# Designing a minibinder against MurR

A protein surface that mixes greasy and polar groups sets a binder two jobs: covering the hydrocarbon closely, and finding partners for the amides and charges that lose water along the way. The site here, on the HTH-type transcriptional regulator MurR from Lysinibacillus, is such a surface, with aromatic and aliphatic side chains among glutamines and glutamates.

Target sequence: MNLLDRMRDQFHSFTEKEQVIASYIIQRTSIQNENITVLAKELNTSPATITRFCKKVGCKSFIEMKMELERGAAIHKSLNNQRT

Starting minibinder, 72 residues: MNFFGAFKSPRVAIRHFVLLMRLSLESGQLKRARKYRRKFKKFAKKNPKYRKEIKKILKEFDKKEKALLAAQ

Predicted structure:
């Protein structure tokens, strides 16, 4: 089960703050250039809260979560480019 | 145009409200979904340029809520 599927499956158990974080991540194609501090400010929360959320959904860190998201996005984009 | 600029745009915020309302409603969290609906309505007051679009979205949400409640 990939990261986005895990977030959608766990959505009902998230706090309101965690649901806002999840919504942000579910709707993004890439967060590769974001650092955790800038993301925390955008979501009106702390880097510690974002790190805790990453661990809750099965990632060791925010960096690992970014890598999982980029891996999924790269595969999807490559398959779409082959359809011409 | 990085994501931070796009996140601050009203169009990005609308997409977040839509997703929050939809997922909460689909998971049976009616109180949470209605809270997001109230916040979205307040957002519409602050963003009059998008008021017609948001009103349409709220009507679609209300139809879905009624359908889910009627299917019990």
């Amino acid at each position: 089960m990939n990261l986005l599927d895990r977030m959608r499956d766990q959505f009902h158990s998230f706090t309101e703050k965690e649901q806002v974080i999840a919504s942000y991540i579910i709707q993004r194609t890439s967060i590769q250039n974001e650092n955790i501090t800038v993301l925390a400010k955008e979501l009106n929360t702390s880097p510690a809260t974002i790190t805790r959320f990453c661990k809750k959904v099965g990632c060791k860190s925010f960096i690992e979560m970014k890598m999982e998201l980029e891996r999924g996005a790269a595969i999807h984009k490559s398959l779409n480019n082959q359809r011409t | 145009m990085n994501f931070f600029g796009a996140f601050k745009s009203p169009r990005v915020a609308i997409r977040h409200f839509v997703l929050l309302m939809r997922l909460s409603l689909e998971s049976g969290q009616l109180k949470r979904a209605r809270k997001y609906r109230r916040k979205f309505k307040k957002f519409a007051k602050k963003n009059p340029k998008y008021r017609k679009e948001i009103k349409k979205i709220l009507k679609e949400f209300d139809k879905k809520e009624k359908a889910l409640l009627a299917a019990q």

All structures and binding effects described here are computed, and none has been tested at the bench. Each mutant is compared with the template, meaning the best design so far.

The binder initially lays its first helix across target F11 and the stretch from Q19 to Q27. Its second helix faces target E16 and Q19, and its N-terminal loop reaches target Y24.

## L20M

With L20M, predicted affinity falls sharply. The template's L20, in the first helix, nestles against target F11, Q19, V20 and S23, whereas the mutant cannot be placed reliably on the target. Methionine is also hydrophobic, but longer and unbranched, which suggests that shape matters here. Leucine stays.

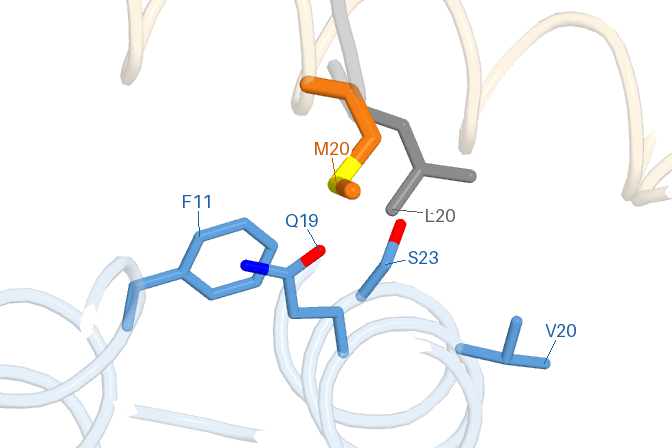
L20M beside target F11, Q19, V20 and S23, with the old side chain gray, the new one orange and target residues blue. Here and below, any dashes link polar atoms that lie close in one sampled model; only those that persist from model to model count as bonds in the text.

## F3Y/A6G/K8R/S27A

The predicted effect of F3Y/A6G/K8R/S27A is positive, and this mutant becomes the template. In the binder's loop, position 3 leaves target Y24 and skims K41, E42 and L43, while R8 forms a salt bridge with target E42, which lysine only grazed. Position 6 makes no lasting contact either way, and A27 rests against target H12 as serine did.

Binder H16 gains contact with target V20 and S23, while binder Y36 and K39 lose contacts with target E16. The new salt bridge may help, but no single replacement can be credited.

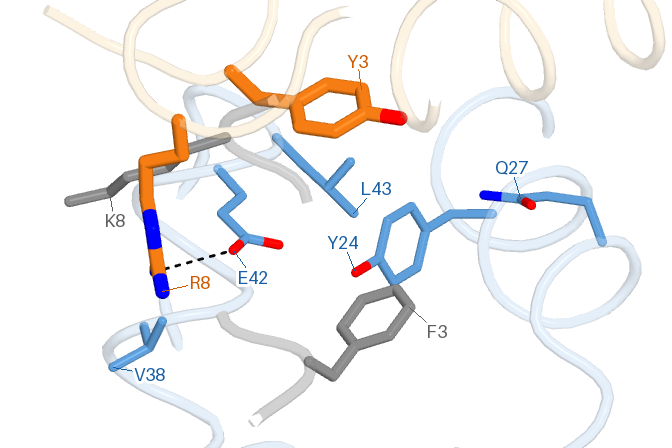
F3Y and K8R near target Y24, Q27, V38, E42 and L43, with the old binder overlaid on the new pose.

## S24A

Predicted affinity rises with S24A. Both serine and alanine at this first-helix position only brush target F11, so the contacts do not explain the gain. Alanine's stronger preference for helices might. The replacement is carried forward.

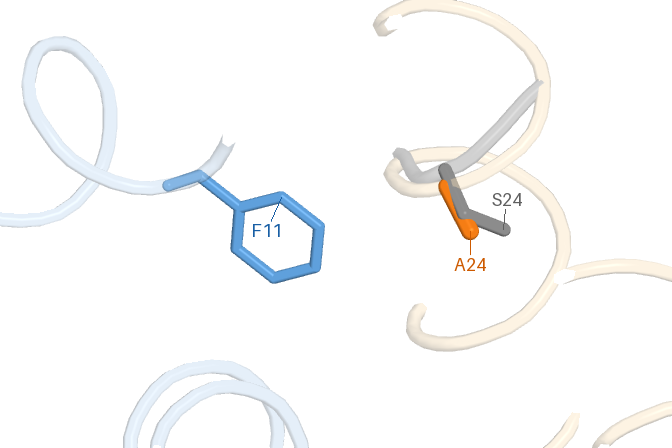
S24A with target F11.

## F7M

F7M lowers predicted affinity and is dropped. In the current template, the loop's F7 lies against target K41 and E42; methionine goes to target Y24 instead. Binder Y3 picks up target V20, but binder R8 loses its close fit against E42. The cost may come from this rearrangement of the loop.

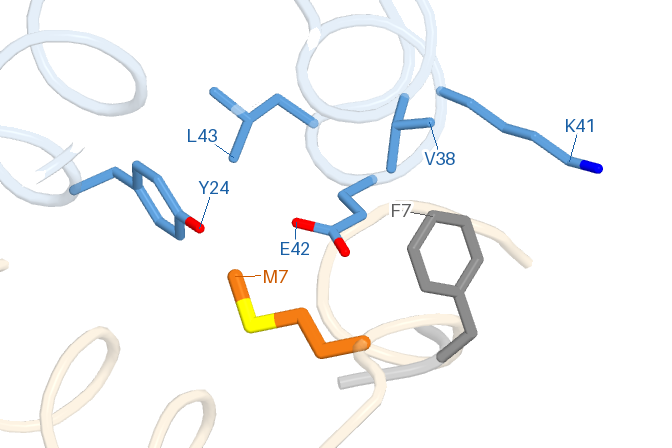
F7M among target Y24, V38, K41, E42 and L43.

## N2Q

N2Q leaves predicted affinity essentially unchanged. The longer amide, near the binder's N-terminus, settles against target N44, which asparagine only skims. Extra contact at this edge brings no evident benefit, and the template keeps N2.

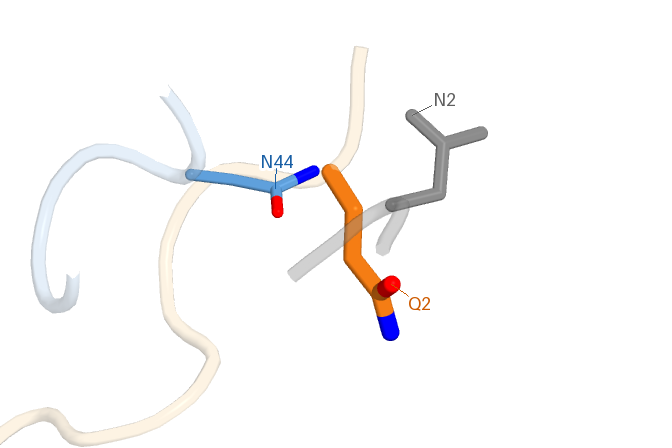
N2Q with target N44.

## Y36H

For Y36H, the predicted effect is negative. Both side chains hydrogen-bond from the second helix to target Q19, and the mutant even adds loop hydrogen bonds, from binder N2 to target N44 and from binder Y3 to target E16. These contacts leave the decline unexplained, though the smaller ring may support the helix less well. Tyrosine remains.

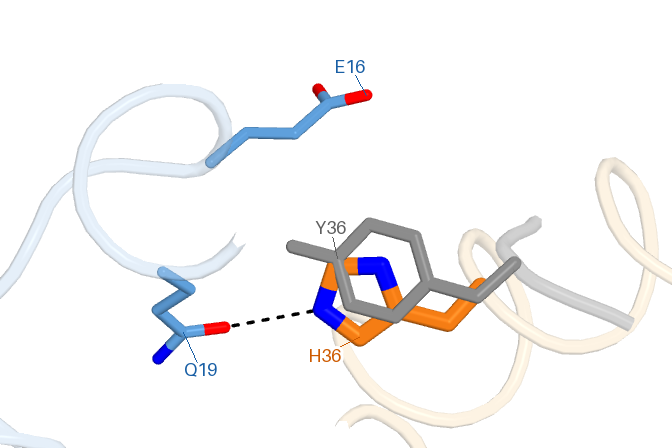
Y36H next to target E16 and Q19.

## F4L/V12I/R15K/L19I

Predicted affinity falls with F4L/V12I/R15K/L19I, so the template stands. Binder position 4 loses its hold on target V20, and K15 touches target Q27 without arginine's hydrogen bond. I12 makes firmer contact with target Y24 than valine did, and I19 covers target S23, I26 and Q27 just as leucine did. Binder H16 also loses its hydrogen bonds to the target backbone. These individually conservative replacements seem to loosen the fit, though their effects cannot be separated.

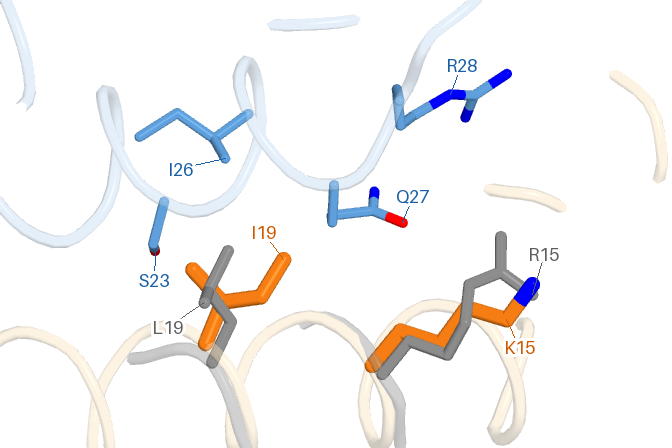
L19I and R15K alongside target S23, I26, Q27 and R28.

## F4W/F7L/R8D/R32Y

F4W/F7L/R8D/R32Y has a strongly negative predicted effect and is discarded. No dependable binding arrangement emerges, so only the template's contacts can guide us. There, binder F4 touches target V20, binder F7 touches K41 and E42, and binder R8 forms salt bridges with E34 and E42. Binder R32 lies along target T15, E16 and Q19, hydrogen-bonding to Q19 and the F14 backbone.

Aspartate at position 8 would face like charges, and tyrosine could hardly reproduce arginine's bonding. Either could contribute, as could the altered loop packing.

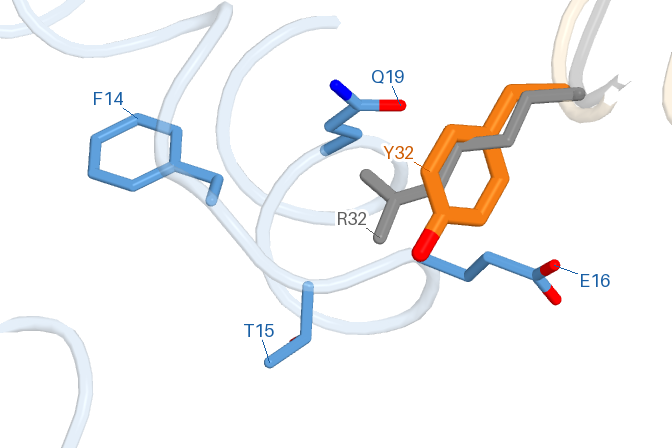
R32Y near target F14, T15, E16 and Q19, with the mutant overlaid on the template's pose.

## F7G

Predicted affinity holds about level with F7G. Glycine gives up the ring's contact with target K41 and E42, so that contact appears dispensable. This fits the idea that methionine hurt by redirecting the loop rather than by removing the ring. With no gain, F7 is retained.

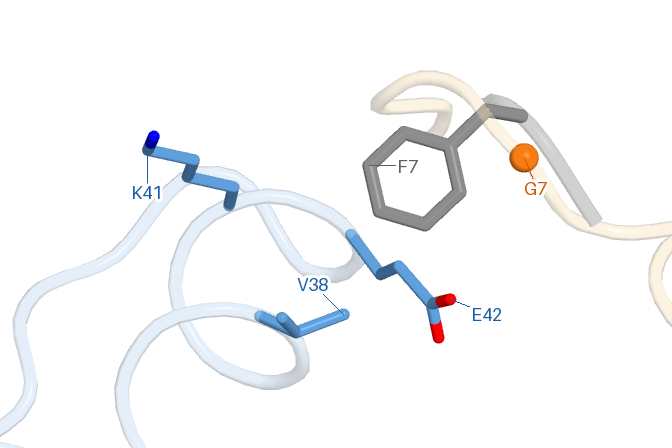
F7G near target V38, K41 and E42.

## R15Q

R15Q brings a drop in predicted affinity. The template's R15, in the first helix, hydrogen-bonds to target Q27 but sits near the similarly charged R28. Glutamine removes that potential repulsion, yet hardly reaches Q27. The lost contact may outweigh any electrostatic relief, and arginine stays.

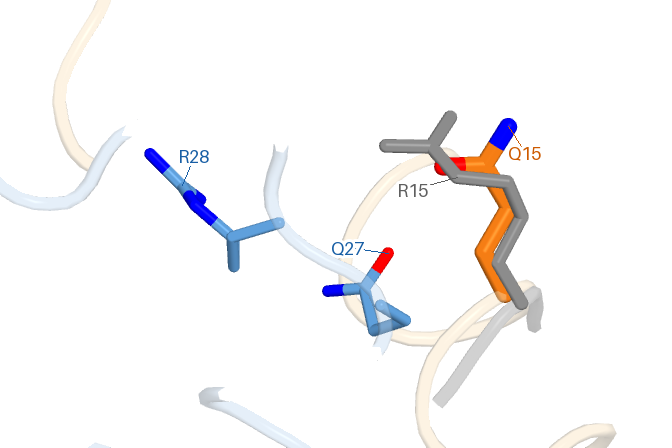
R15Q with target Q27 and R28.

## L23T

Predicted affinity falls steeply with L23T. Binder L23 presses against target F11 from the first helix, and with threonine the model finds no convincing complex. A shorter, partly polar side chain probably covers the aromatic ring poorly, and its branching near the backbone is less suited to a helix. Leucine is kept.

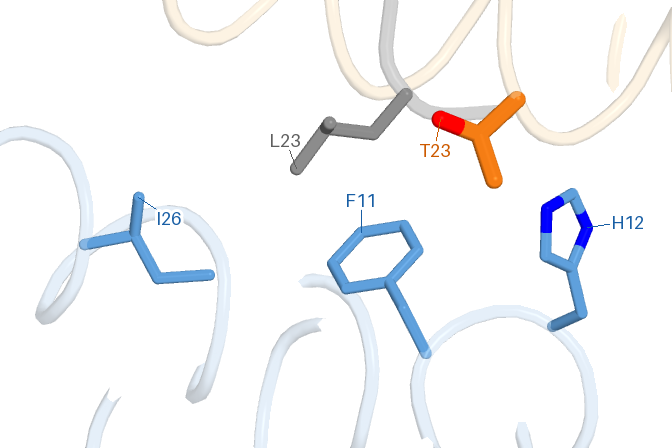
L23T beside target F11, H12 and I26.

## H16T

H16T raises predicted affinity and gives a new template. In the first helix, histidine touches target V20, S23, Y24 and Q27, hydrogen-bonding to S23 and the backbone of V20 and Y24. Threonine sits against S23 and Y24 and hydrogen-bonds to Q27. The smaller side chain may let the helix seat more comfortably.

Binder N2 and Y3 also gain hydrogen bonds to target N44 and E16, and binder R15 is no longer close to target R28. Those shifts accompanied Y36H too, so they are unlikely to explain the gain alone.

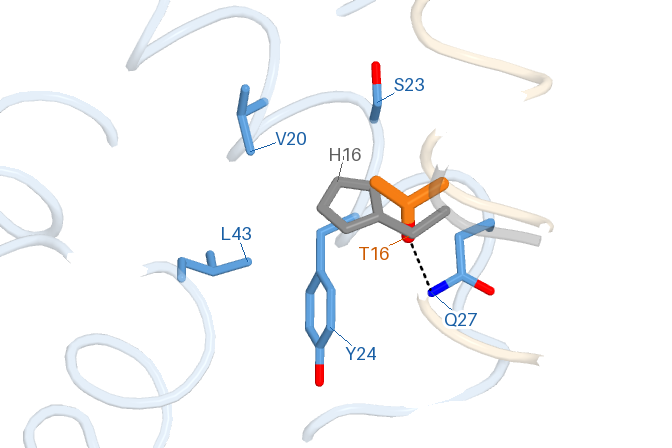
H16T among target V20, S23, Y24, Q27 and L43.

## R15N

The predicted effect of R15N is neutral, and the template keeps arginine. Asparagine loses the hydrogen bond to target Q27 but stays snug against it, unlike glutamine earlier. Keeping that contact may matter more than the bond or the charge, although the template has changed between the two mutants.

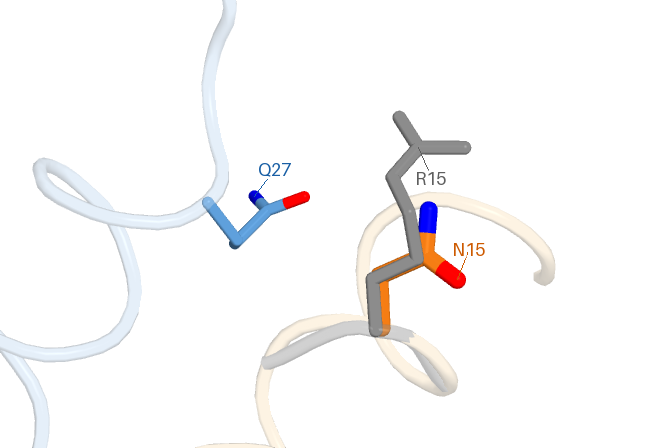
R15N with target Q27.

## G6Y/L23S/A24I/R32I

With G6Y/L23S/A24I/R32I, predicted affinity drops steeply, and the mutant is set aside. Its placement on the target is uncertain. Serine removes the leucine that covers target F11, and isoleucine cannot make binder R32's hydrogen bonds to target F14 and Q19. Positions 6 and 24, which only grazed target E42 and F11 respectively, both gain bulk. L23T makes position 23 a likely contributor, but the others may share responsibility.

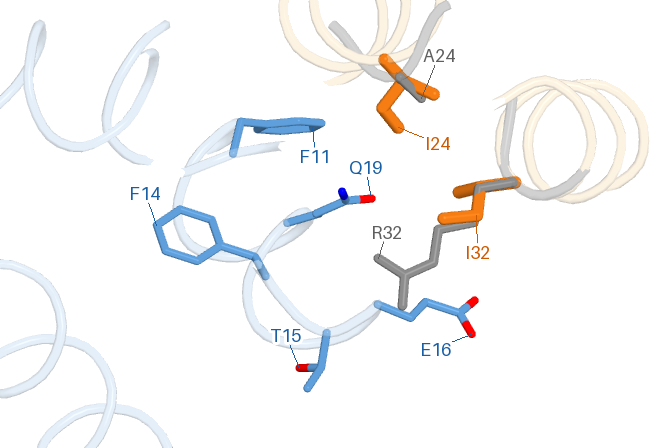
R32I and A24I near target F11, F14, T15, E16 and Q19, with the mutant overlaid on the template's pose.

## F7H/L19V/L23R/K35E

A large fall in predicted affinity follows F7H/L19V/L23R/K35E, which is not adopted. Again there is no trustworthy complex to inspect. In the template's arrangement, arginine would bring a charge to target F11, and E35 would turn a salt bridge with target E16 into repulsion. Valine would shorten the side chain covering target S23, I26 and Q27, while histidine would alter the ring beside K41 and E42. The loss cannot be assigned to any one of them.

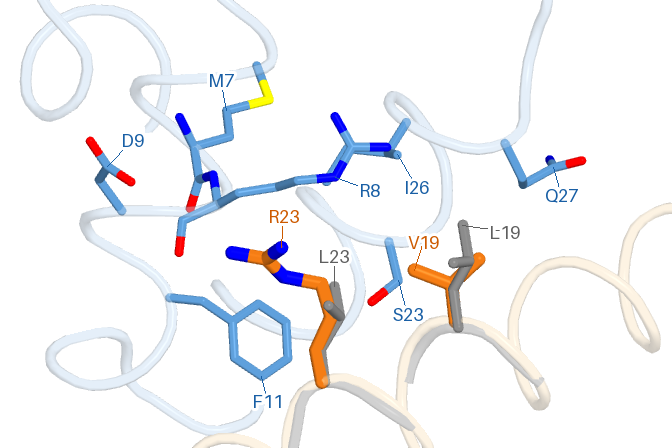
L23R and L19V near target M7, R8, D9, F11, S23, I26 and Q27, with the mutant overlaid on the template's pose.

## T16V

T16V makes little difference to predicted affinity, so threonine stays. Valine has nearly the same shape and touches target S23, Y24 and Q27 without the hydrogen bond. Binder Q29 gains contact with target H12, while binder R32 loses it with T15. Compact size therefore looks more important at position 16 than the hydroxyl.

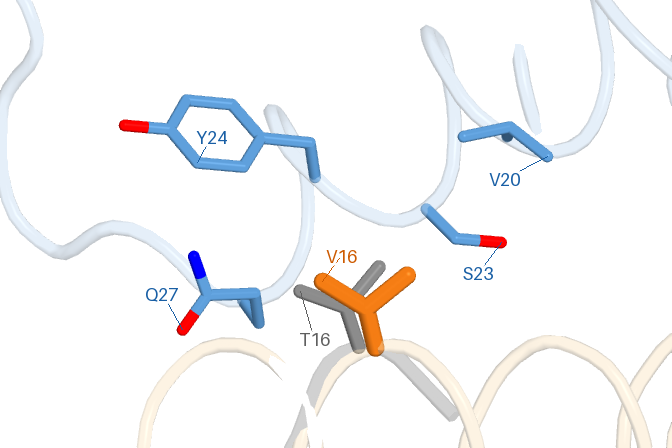
T16V among target V20, S23, Y24 and Q27.

## What the predictions favor at this site

The best design is the H16T template, carrying F3Y/A6G/K8R/H16T/S24A/S27A. Its predicted affinity is far above that of the start, and its interface is modeled with confidence.

Final sequence: MNYFGGFRSPRVAIRTFVLLMRLALEAGQLKRARKYRRKFKKFAKKNPKYRKEIKKILKEFDKKEKALLAAQ

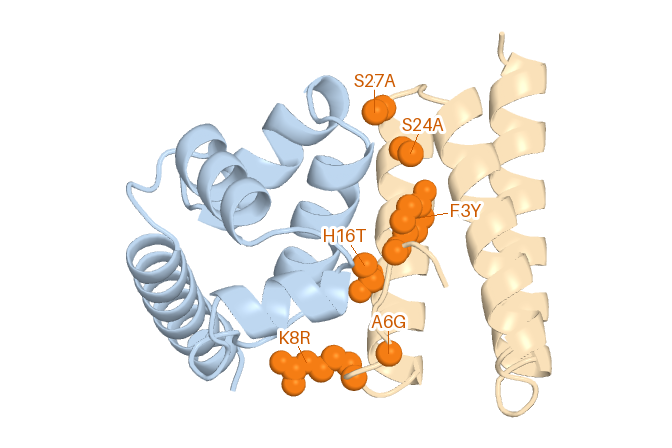
The final complex, with the target pale blue, the binder pale orange and side chains that differ from the start as orange spheres.

The predictions favor a first helix with leucines at positions 20 and 23, the former against target Q19, V20 and S23 and the latter on F11. Binder L19 extends this patch to target I26, though it was never changed alone. Position 16 does best with compact threonine or valine, position 24 with alanine, and position 15 with a side chain that stays against target Q27.

Around that core, the modeled interface is polar. Binder Q29, R32 and Y36 hydrogen-bond to target Q19, binder K35 pairs with E16, and binder R8 sits by E34 and E42. Tyrosine is preferred to histidine at position 36, while support for the positive charges comes only from contacts and combined replacements. The loop tolerates glutamine at position 2 and glycine at position 7.

The models argue against methionine at position 7 or 20, glutamine at 15, polar substitutes for L23 and, more tentatively, acidic residues facing the target's glutamates.